The target was an isochorismatase-like domain-containing protein.

Target sequence: MLDPSKVSIAQSALLVIDAQDSFKVGSRWGRRNNPDFERNVNALVEAYRAAHLPVVFFLHTDSDEAFAKDSPSFKLMDFLKPRKDEQVMVKNTRNCFTSTTLQPYLIERGVRRVSITGIQMEQCCETTARIAADLGYAVDFVTEATMTFPIPNWDKPGEELGVDAIRERTEYALRRRFARITTVSQLQKELKGI

Starting minibinder sequence: SEEERRFREFRRYLLRLARRLRALGDPDADKWIRYFRRARNQAQLMSLFFWFYKHIKGRGFSSREIGGLSYRRVRRRFRR

Predicted complex (target, then binder):
């Protein structure tokens, strides 16, 4: 794993993964784990913009009605306002690389480091972190700028894995092998030091 | 190292194909040359090759026109 502290944050891009209204459809939205999600993601978007570094937004599409391209919920959450020079990439894979042009986008801009934010912590965010590390990027995983929902036990109705257990397991799995676990304030400090 | 030799060999192969694409008049060929030159490891080259292959197919170029283009050969020779 490439240590982000050994790569200047000036060579980083912010990935805002699947922060879209599709997740607000149905009852799971009320069970989300991070009341500070929008504030924390927006703080990083503003910090990356102030540093003139890339911000890439993603929309996930699949066969779920709320994630279909023609769904009224297939759009970024309202707090996100992409600029005309910022990319919004549509993906149909969990990771952000294999169904998009993210790789050539990052290479063209000399990016060596990525910051991971978005939804869901242990799905698209974790999968993207793991692949980015294997592609040779230094990875910052910003847990407080991600969110997730309880995961049902499909074999035992009524049982589920809680959001705190998901967060703990995700951070243990990623730390040192794939990513640095970091905070909004740590990245803001590094961005100001450019 | 063996990893560095495989990387240089794969990059050379991809650059040769991208220059062939340029000779055929593809307007994106210079971008592909730049992508392959800037890639820093075998994994990045392999990821780029996937998109390069899709690009060539999308333009309708045959394997004969882009001499030596082979997804099977790349998988066999340059992945491991």
């Amino acid at each position: 794993m490439l240590d982000p502290s050994k790569v200047s944050i000036a060579q980083s891009a912010l990935l805002v993964i699947d922060a879209q209204d599709s997740f607000k459809v149905g009852s799971r939205w009320g069970r989300r784990n991070n009341p500070d999600f929008e504030r924390n993601v927006n703080a990083l978007v503003e910090a990356y913009r102030a540093a003139h570094l890339p911000v890439v937004f993603f929309l996930h599409t699949d066969s779920d009605e709320a994630f279909a391209k023609d769904s009224p919920s297939f759009k970024l959450m309202d707090f996100l306002k992409p600029r005309k020079d910022e990319q919004v990439m549509v993906k149909n894979t969990r990771n952000c690389f294999t169904s998009t042009t993210l790789q050539p986008y990052l290479i063209e801009r000399g990016v060596r480091r990525v910051s991971i934010t978005g939804i869901q912590m242990e799905q698209c965010c974790e999968t993207t972190a793991r692949i980015a590390a294997d592609l040779g990027y230094a990875v910052d995983f910003v847990t407080e700028a991600t969110m997730t929902f309880p995961i049902p036990n499909w074999d035992k109705p009524g049982e589920e894995l809680g959001v705190d257990a998901i967060r703990e397991r995700t951070e243990y799995a990623l730390r040192r092998r794939f990513a640095r676990i970091t905070t909004v304030s740590q990245l803001q400090k590094e961005l100001k030091g450019i | 190292s063996e990893e560095e030799r495989r990387f240089r060999e794969f990059r050379r192969y991809l650059l040769r194909l991208a220059r062939r694409l340029r000779a055929l008049g593809d307007p994106d060929a210079d971008k592909w040359i730049r992508y392959f030159r800037r890639a820093r490891n075998q994994a990045q080259l392999m990821s780029l090759f996937f998109w390069f292959y899709k690009h060539i197919k999308g333009r309708g170029f045959s394997s004969r026109e882009i001499g030596g283009l082979s997804y099977r050969r790349v998988r066999r020779r340059f992945r491991r």

All structures and binding changes described here were computed from predicted interfaces, and none was measured.

The first round made the substitution Y35Q in the starting design, which served as the initial template. Tyr35, in the binder's second helix, lay against the target's Pro104 and Glu108 and hydrogen-bonded to the latter. The variant was flagged as probably far looser than the template. No reliable docked arrangement emerged, which suggested that glutamine, although able to hydrogen-bond, could not replace the broad face of the ring.

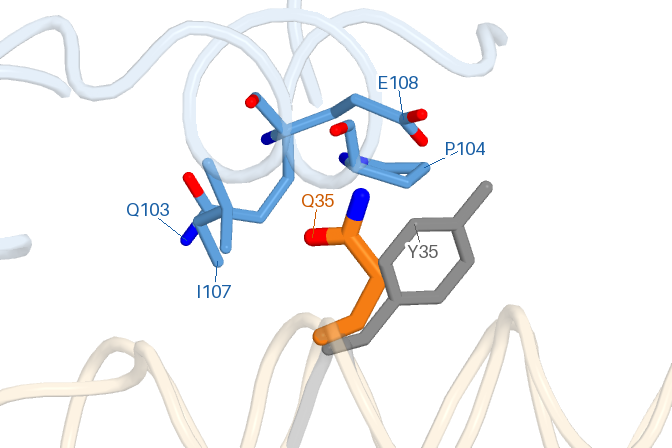
Y35Q laid onto the earlier design's pose near Pro104 and Glu108, with the old side chain gray, the new one orange and target residues blue. Dashes in these pictures mark polar contacts in a single prediction; the text follows the consensus of the predictions, so the two can differ.

The next round tested W51A in the binder's third helix, where Trp51 rested on the target's Ser99 and Thr100 and hydrogen-bonded to the Thr100 backbone. When this was modeled, the complex was essentially unaffected. Alanine made no lasting contact, so the tryptophan's interactions apparently brought little net benefit.

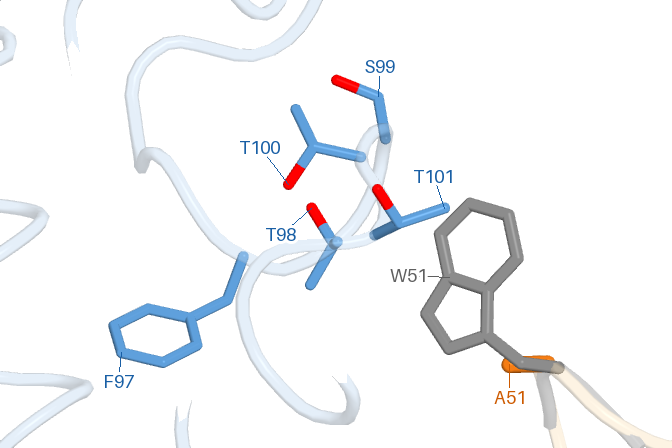
W51A beside target residues Phe97 to Thr101.

W51V replaced the same tryptophan, and its contacts with Ser99 and Thr100, with a compact, branched side chain. The prediction was a large improvement, and the variant became the template. Val51 settled against the target's Pro104, plausibly because it offered a nonpolar surface that alanine was too short to supply and tryptophan directed elsewhere.

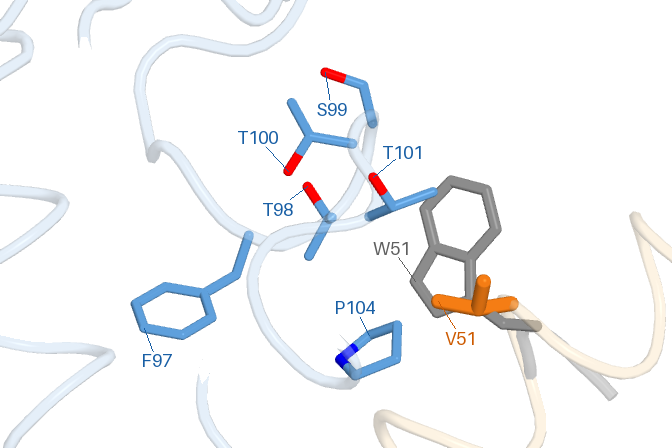
W51V with target residues Ser99, Thr100 and Pro104.

V51W was then combined with S70N. Val51 had touched Pro104, whereas the binder's loop residue Ser70 had no persistent contact with the target. With this pair, the binder was expected to bind less tightly. Trp51 left Pro104 for Ser99, Thr100 and Thr101, and Asn70 made no stable contact. The preceding round pointed to the loss of valine as the cause, although an effect of S70N could not be excluded.

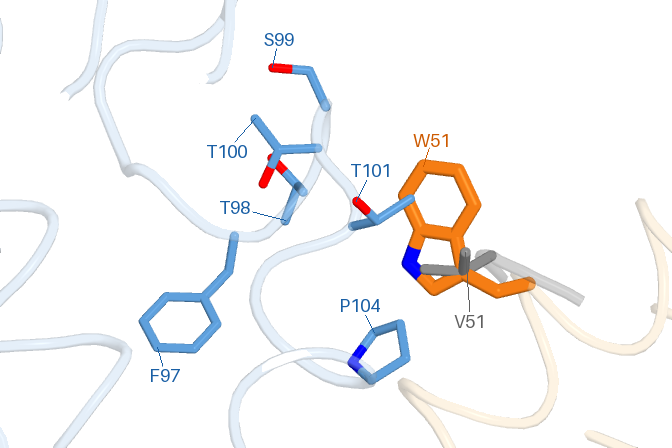
V51W with target residues Ser99, Thr100, Thr101 and Pro104.

F50L altered a third-helix residue, Phe50, that had no regular partner on the target. One would have expected this variant to bind about as tightly as the template. Leucine likewise failed to engage the target, and the substitution was not retained.

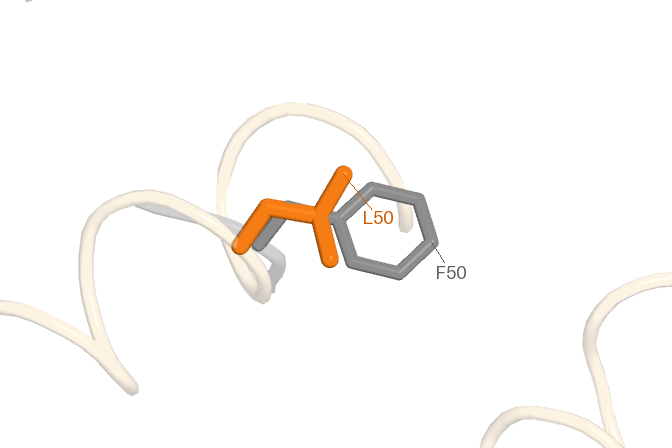
F50L, with no target residue near enough to be drawn.

In the same helix, S47N enlarged a serine that sat against the target's Gln103. It was flagged as probably looser than the template. Asn47 still met Gln103, so the contacts did not explain the decline, though the larger amide may have fitted the space less well.

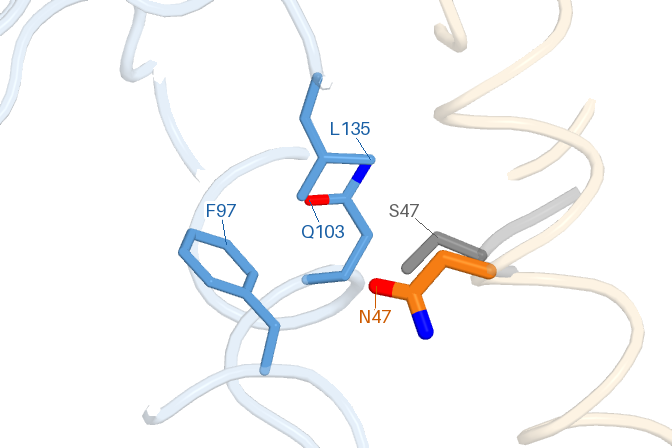
S47N with target residues Phe97, Gln103 and Leu135.

The following round introduced Y35W. In the template, Tyr35 covered the target's Pro104, Ile107 and Glu108 and hydrogen-bonded to Glu108. The modeled complex was stabilized, and the variant became the template. Trp35 preserved all these interactions, and the binder's Arg38 gained a salt bridge to Glu108. The larger indole presumably covered this stretch of target helix more fully while still providing a hydrogen-bond donor.

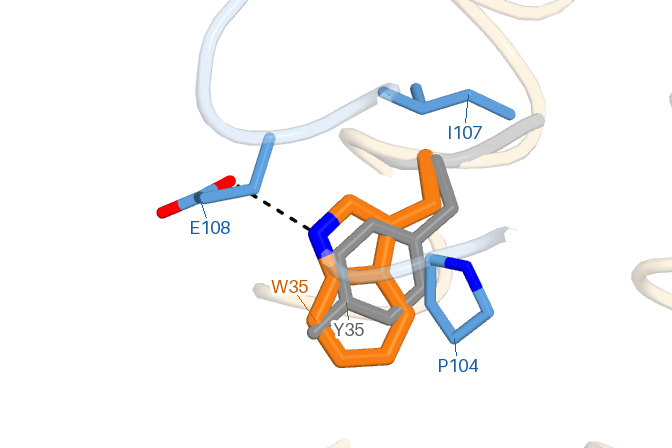
Y35W with target residues Pro104, Ile107 and Glu108.

F50L was next paired with I66F, a substitution in a binder loop. Neither Phe50 nor Ile66 had been in sustained contact with the target. The pair was a probable improvement, and both were carried forward. Leu50 now reached the target's Thr98, while Phe66 made no steady contact. Elsewhere, the binder's Lys54 gained a hydrogen bond to the Thr98 backbone and its Gln44 came to rest on Leu135. The third helix may have seated more closely, but this round could not apportion the gain, and F50L alone had been neutral in an earlier template.

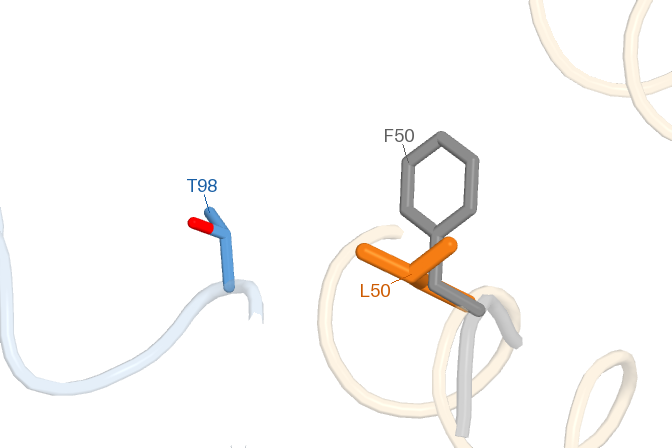
F50L with target residue Thr98.

D28E and W35R were made together in the second helix. Asp28 had no consistent target contact, whereas Trp35 spanned Pro104, Ile107 and Glu108 and hydrogen-bonded to Glu108. With these substitutions, the binder was expected to bind far less tightly. Glu28 remained unengaged. Arg35 kept Pro104 and formed a salt bridge with Glu108 but gave up Ile107. The binder's Arg34 and Arg38 lost their own salt bridges to Glu108, and Arg38 also left Ile107. The new arginine may have competed with its neighbors while removing a useful aromatic surface, although its effect was not separated from that of D28E.

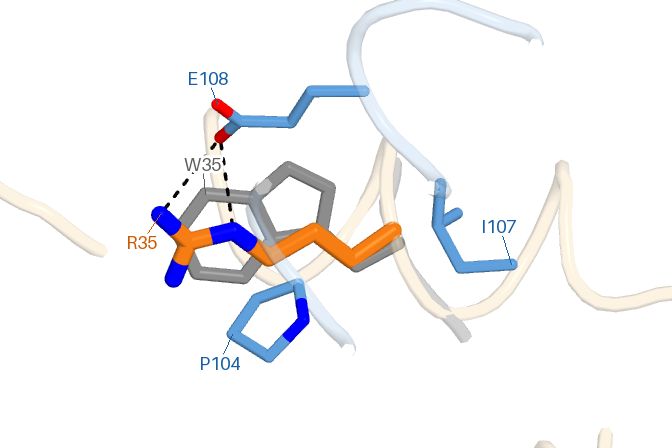
W35R with target residues Pro104, Ile107 and Glu108.

L50M exchanged the leucine lying against the target's Thr98 for a more flexible hydrophobic residue. One would have expected binding about as tight as the template's. Met50 also touched Thr98, suggesting that the exact shape of leucine was unnecessary, and the template was kept.

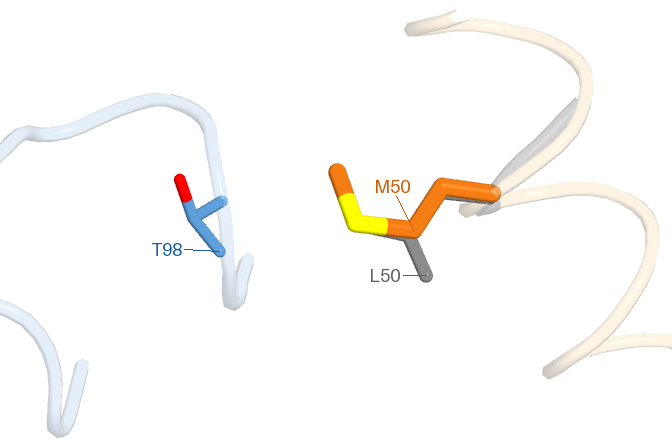
L50M with target residue Thr98.

L50Q placed a polar amide where leucine had met Thr98. This variant was flagged as probably indistinguishable from the template and was not adopted. Gln50 hydrogen-bonded to the Thr98 backbone instead, so either the bond compensated for the lost packing or neither interaction mattered much.

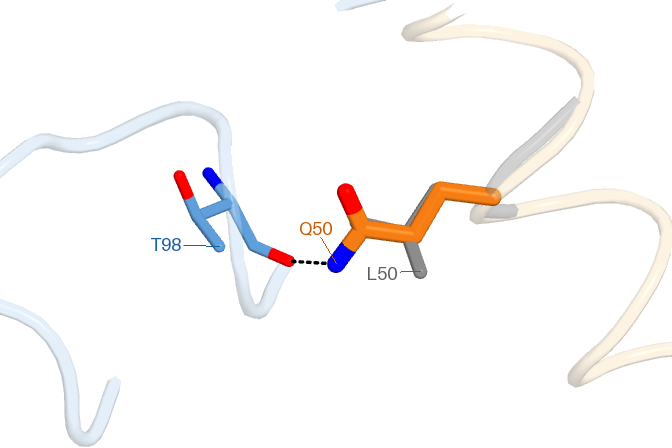
L50Q with target residue Thr98.

A39Y concerned the loop between the binder's second and third helices, where Ala39 only grazed the target's Ile107. When it was modeled, the complex was severely destabilized. The variant could not be placed on the target with confidence. A bulky ring may have crowded Ile107 or distorted the loop, so the slight original contact did not necessarily indicate spare room.

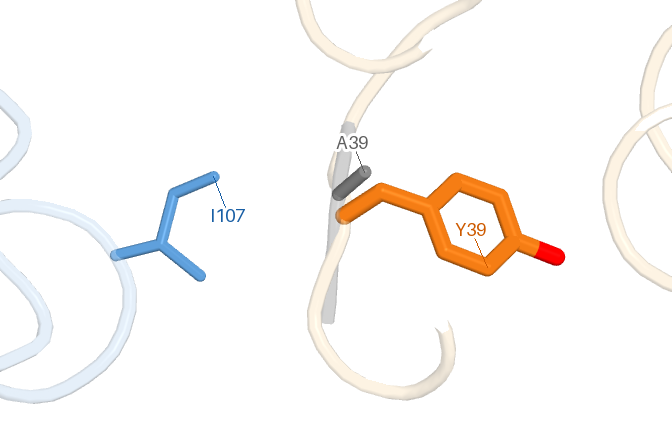
A39Y with target residue Ile107.

L50S shortened the side chain that rested on Thr98 to a small, polar one. The predicted effect on binding was negligible, and the template stood. Ser50 had no enduring contact with the target, implying that side-chain packing against Thr98 was dispensable.

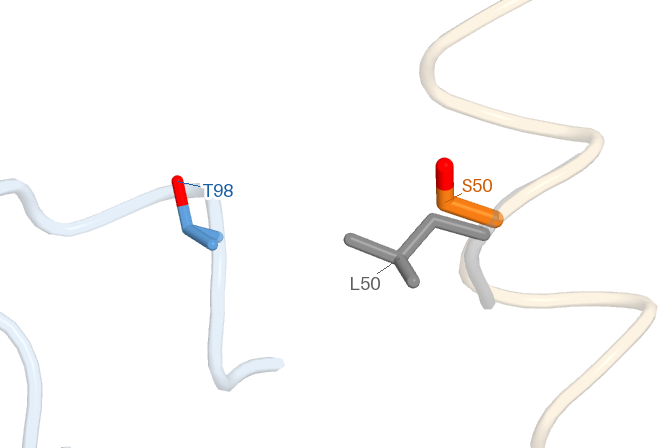
L50S with target residue Thr98.

Q44M changed a third-helix glutamine that both leaned on the target's Leu135 and hydrogen-bonded to its backbone. With methionine there, the binder was expected to bind about as tightly. Met44 lost the hydrogen bond but contacted Tyr137 as well as Leu135. Added nonpolar packing may have offset the missing polar interaction, and glutamine was retained.

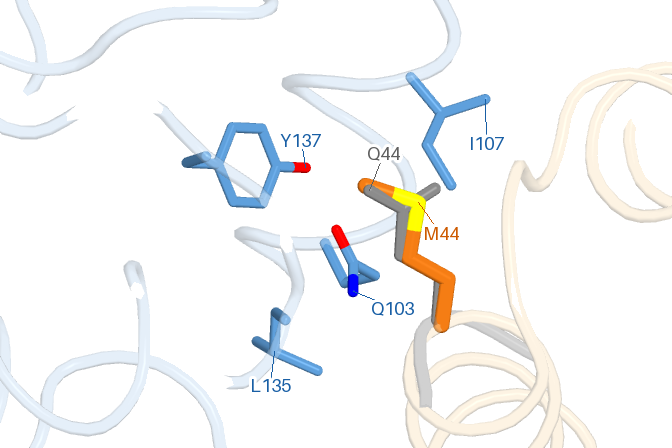
Q44M with target residues Gln103, Ile107, Leu135 and Tyr137.

R38Q removed a positive charge from the second helix. Arg38 had lain along the target's Ile107, formed a salt bridge with Glu108 and hydrogen-bonded to that residue's backbone. One would have expected the variant to bind more weakly than the template. Gln38 kept only the Ile107 contact, and the salt bridge from the binder's Arg34 to Glu108 disappeared too. The length and charge of Arg38 thus seemed to support the wider network around the glutamate.

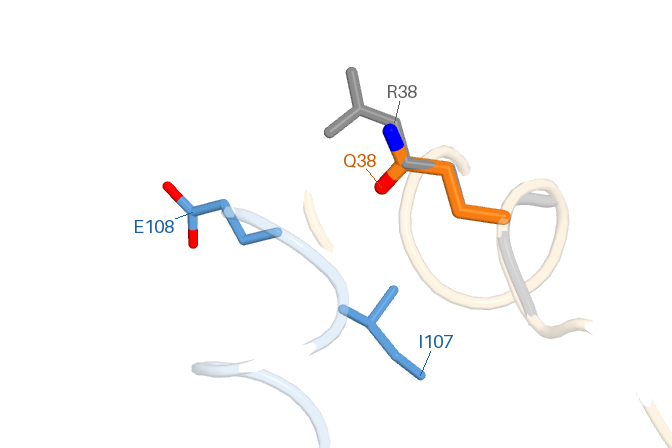
R38Q with target residues Ile107 and Glu108.

R34N was tested together with A39V. The binder's Arg34 had formed a salt bridge with Glu108, and Ala39 had lightly brushed Ile107. The variant was flagged as probably much looser than the template. It yielded no dependable binding arrangement. Loss of the charge, branching in the loop, or both could have been responsible, and crowding would have been consistent with the result for tyrosine at position 39.

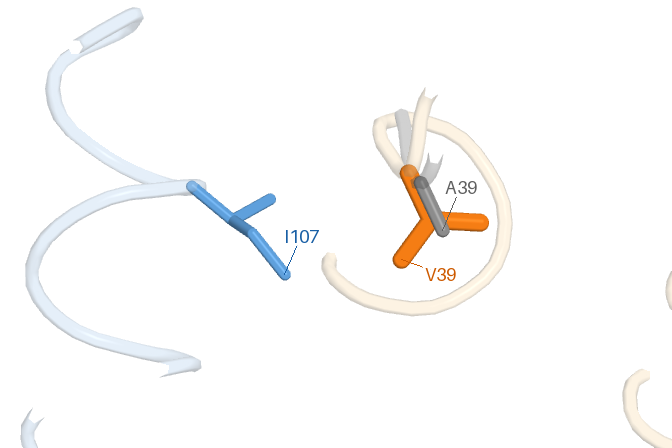
A39V with target residue Ile107.

L50F restored the original phenylalanine in place of the leucine that contacted Thr98. When this was modeled, the complex was destabilized. Phe50 made only marginal contact with Thr98, and the binder's Lys54 lost its hydrogen bond to the Thr98 backbone. Since even serine had been tolerated, the rigid ring probably hindered the approach of the helix. This supported a role for F50L in the earlier paired gain, though one that depended on context, since phenylalanine and leucine had been equivalent before Y35W and I66F.

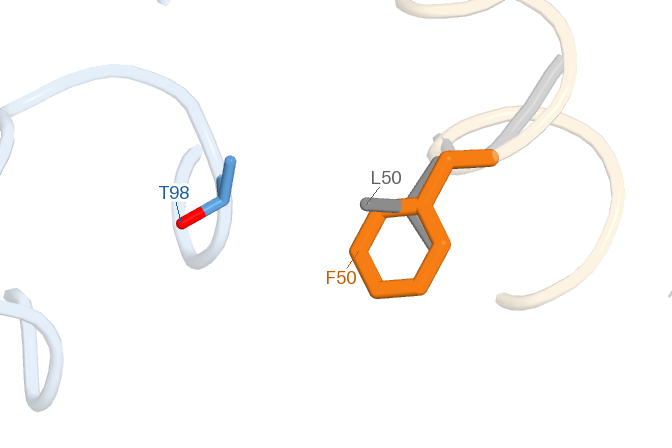
L50F with target residue Thr98.

The best design overall therefore carried Y35W, F50L, W51V and I66F. Its interface was modeled with confidence, and it was predicted to bind far better than the starting design.

Final minibinder sequence: SEEERRFREFRRYLLRLARRLRALGDPDADKWIRWFRRARNQAQLMSLFLVFYKHIKGRGFSSREFGGLSYRRVRRRFRR

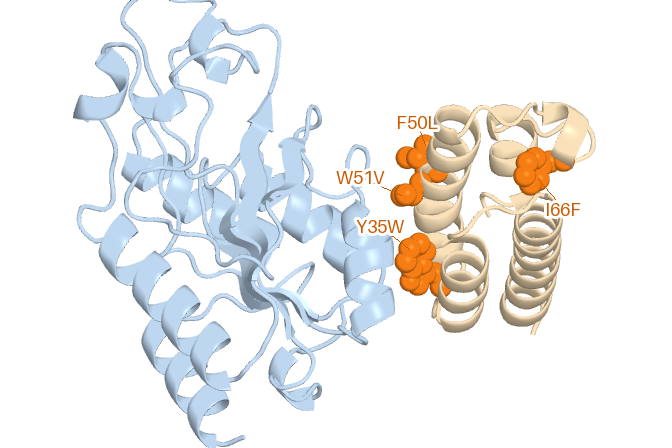
The whole final complex, with the target pale blue, the binder pale orange and the side chains that differ from the start shown as orange spheres.

Taken together, the predictions favored a binder that covered the target helix bearing Pro104, Ile107 and Glu108. Binder position 35 called for an aromatic ring able to donate a hydrogen bond, with tryptophan preferred to tyrosine. Position 51 was best served by a compact hydrophobic residue, valine, resting on Pro104. Arginine at position 38 was favored for pairing with Glu108, joined by Arg34, which was never changed on its own. The binder's Leu48 also lay across Gln103, Pro104 and Ile107, and its Asn41 and Ala43 met Leu135, but their importance went untested.

The edges of the interface were more permissive in the models. Position 44 accepted glutamine or methionine beside Leu135, and position 50 accepted leucine, methionine, glutamine or serine near Thr98, while the contribution of Phe66 remained unresolved. The predictions favored keeping small residues at positions 39 and 47, as alanine and serine respectively. They argued against enlarging either, against bulky aromatics at positions 50 and 51, against removing the charge at position 38, and against trading the ring at position 35 for a flexible polar or charged side chain.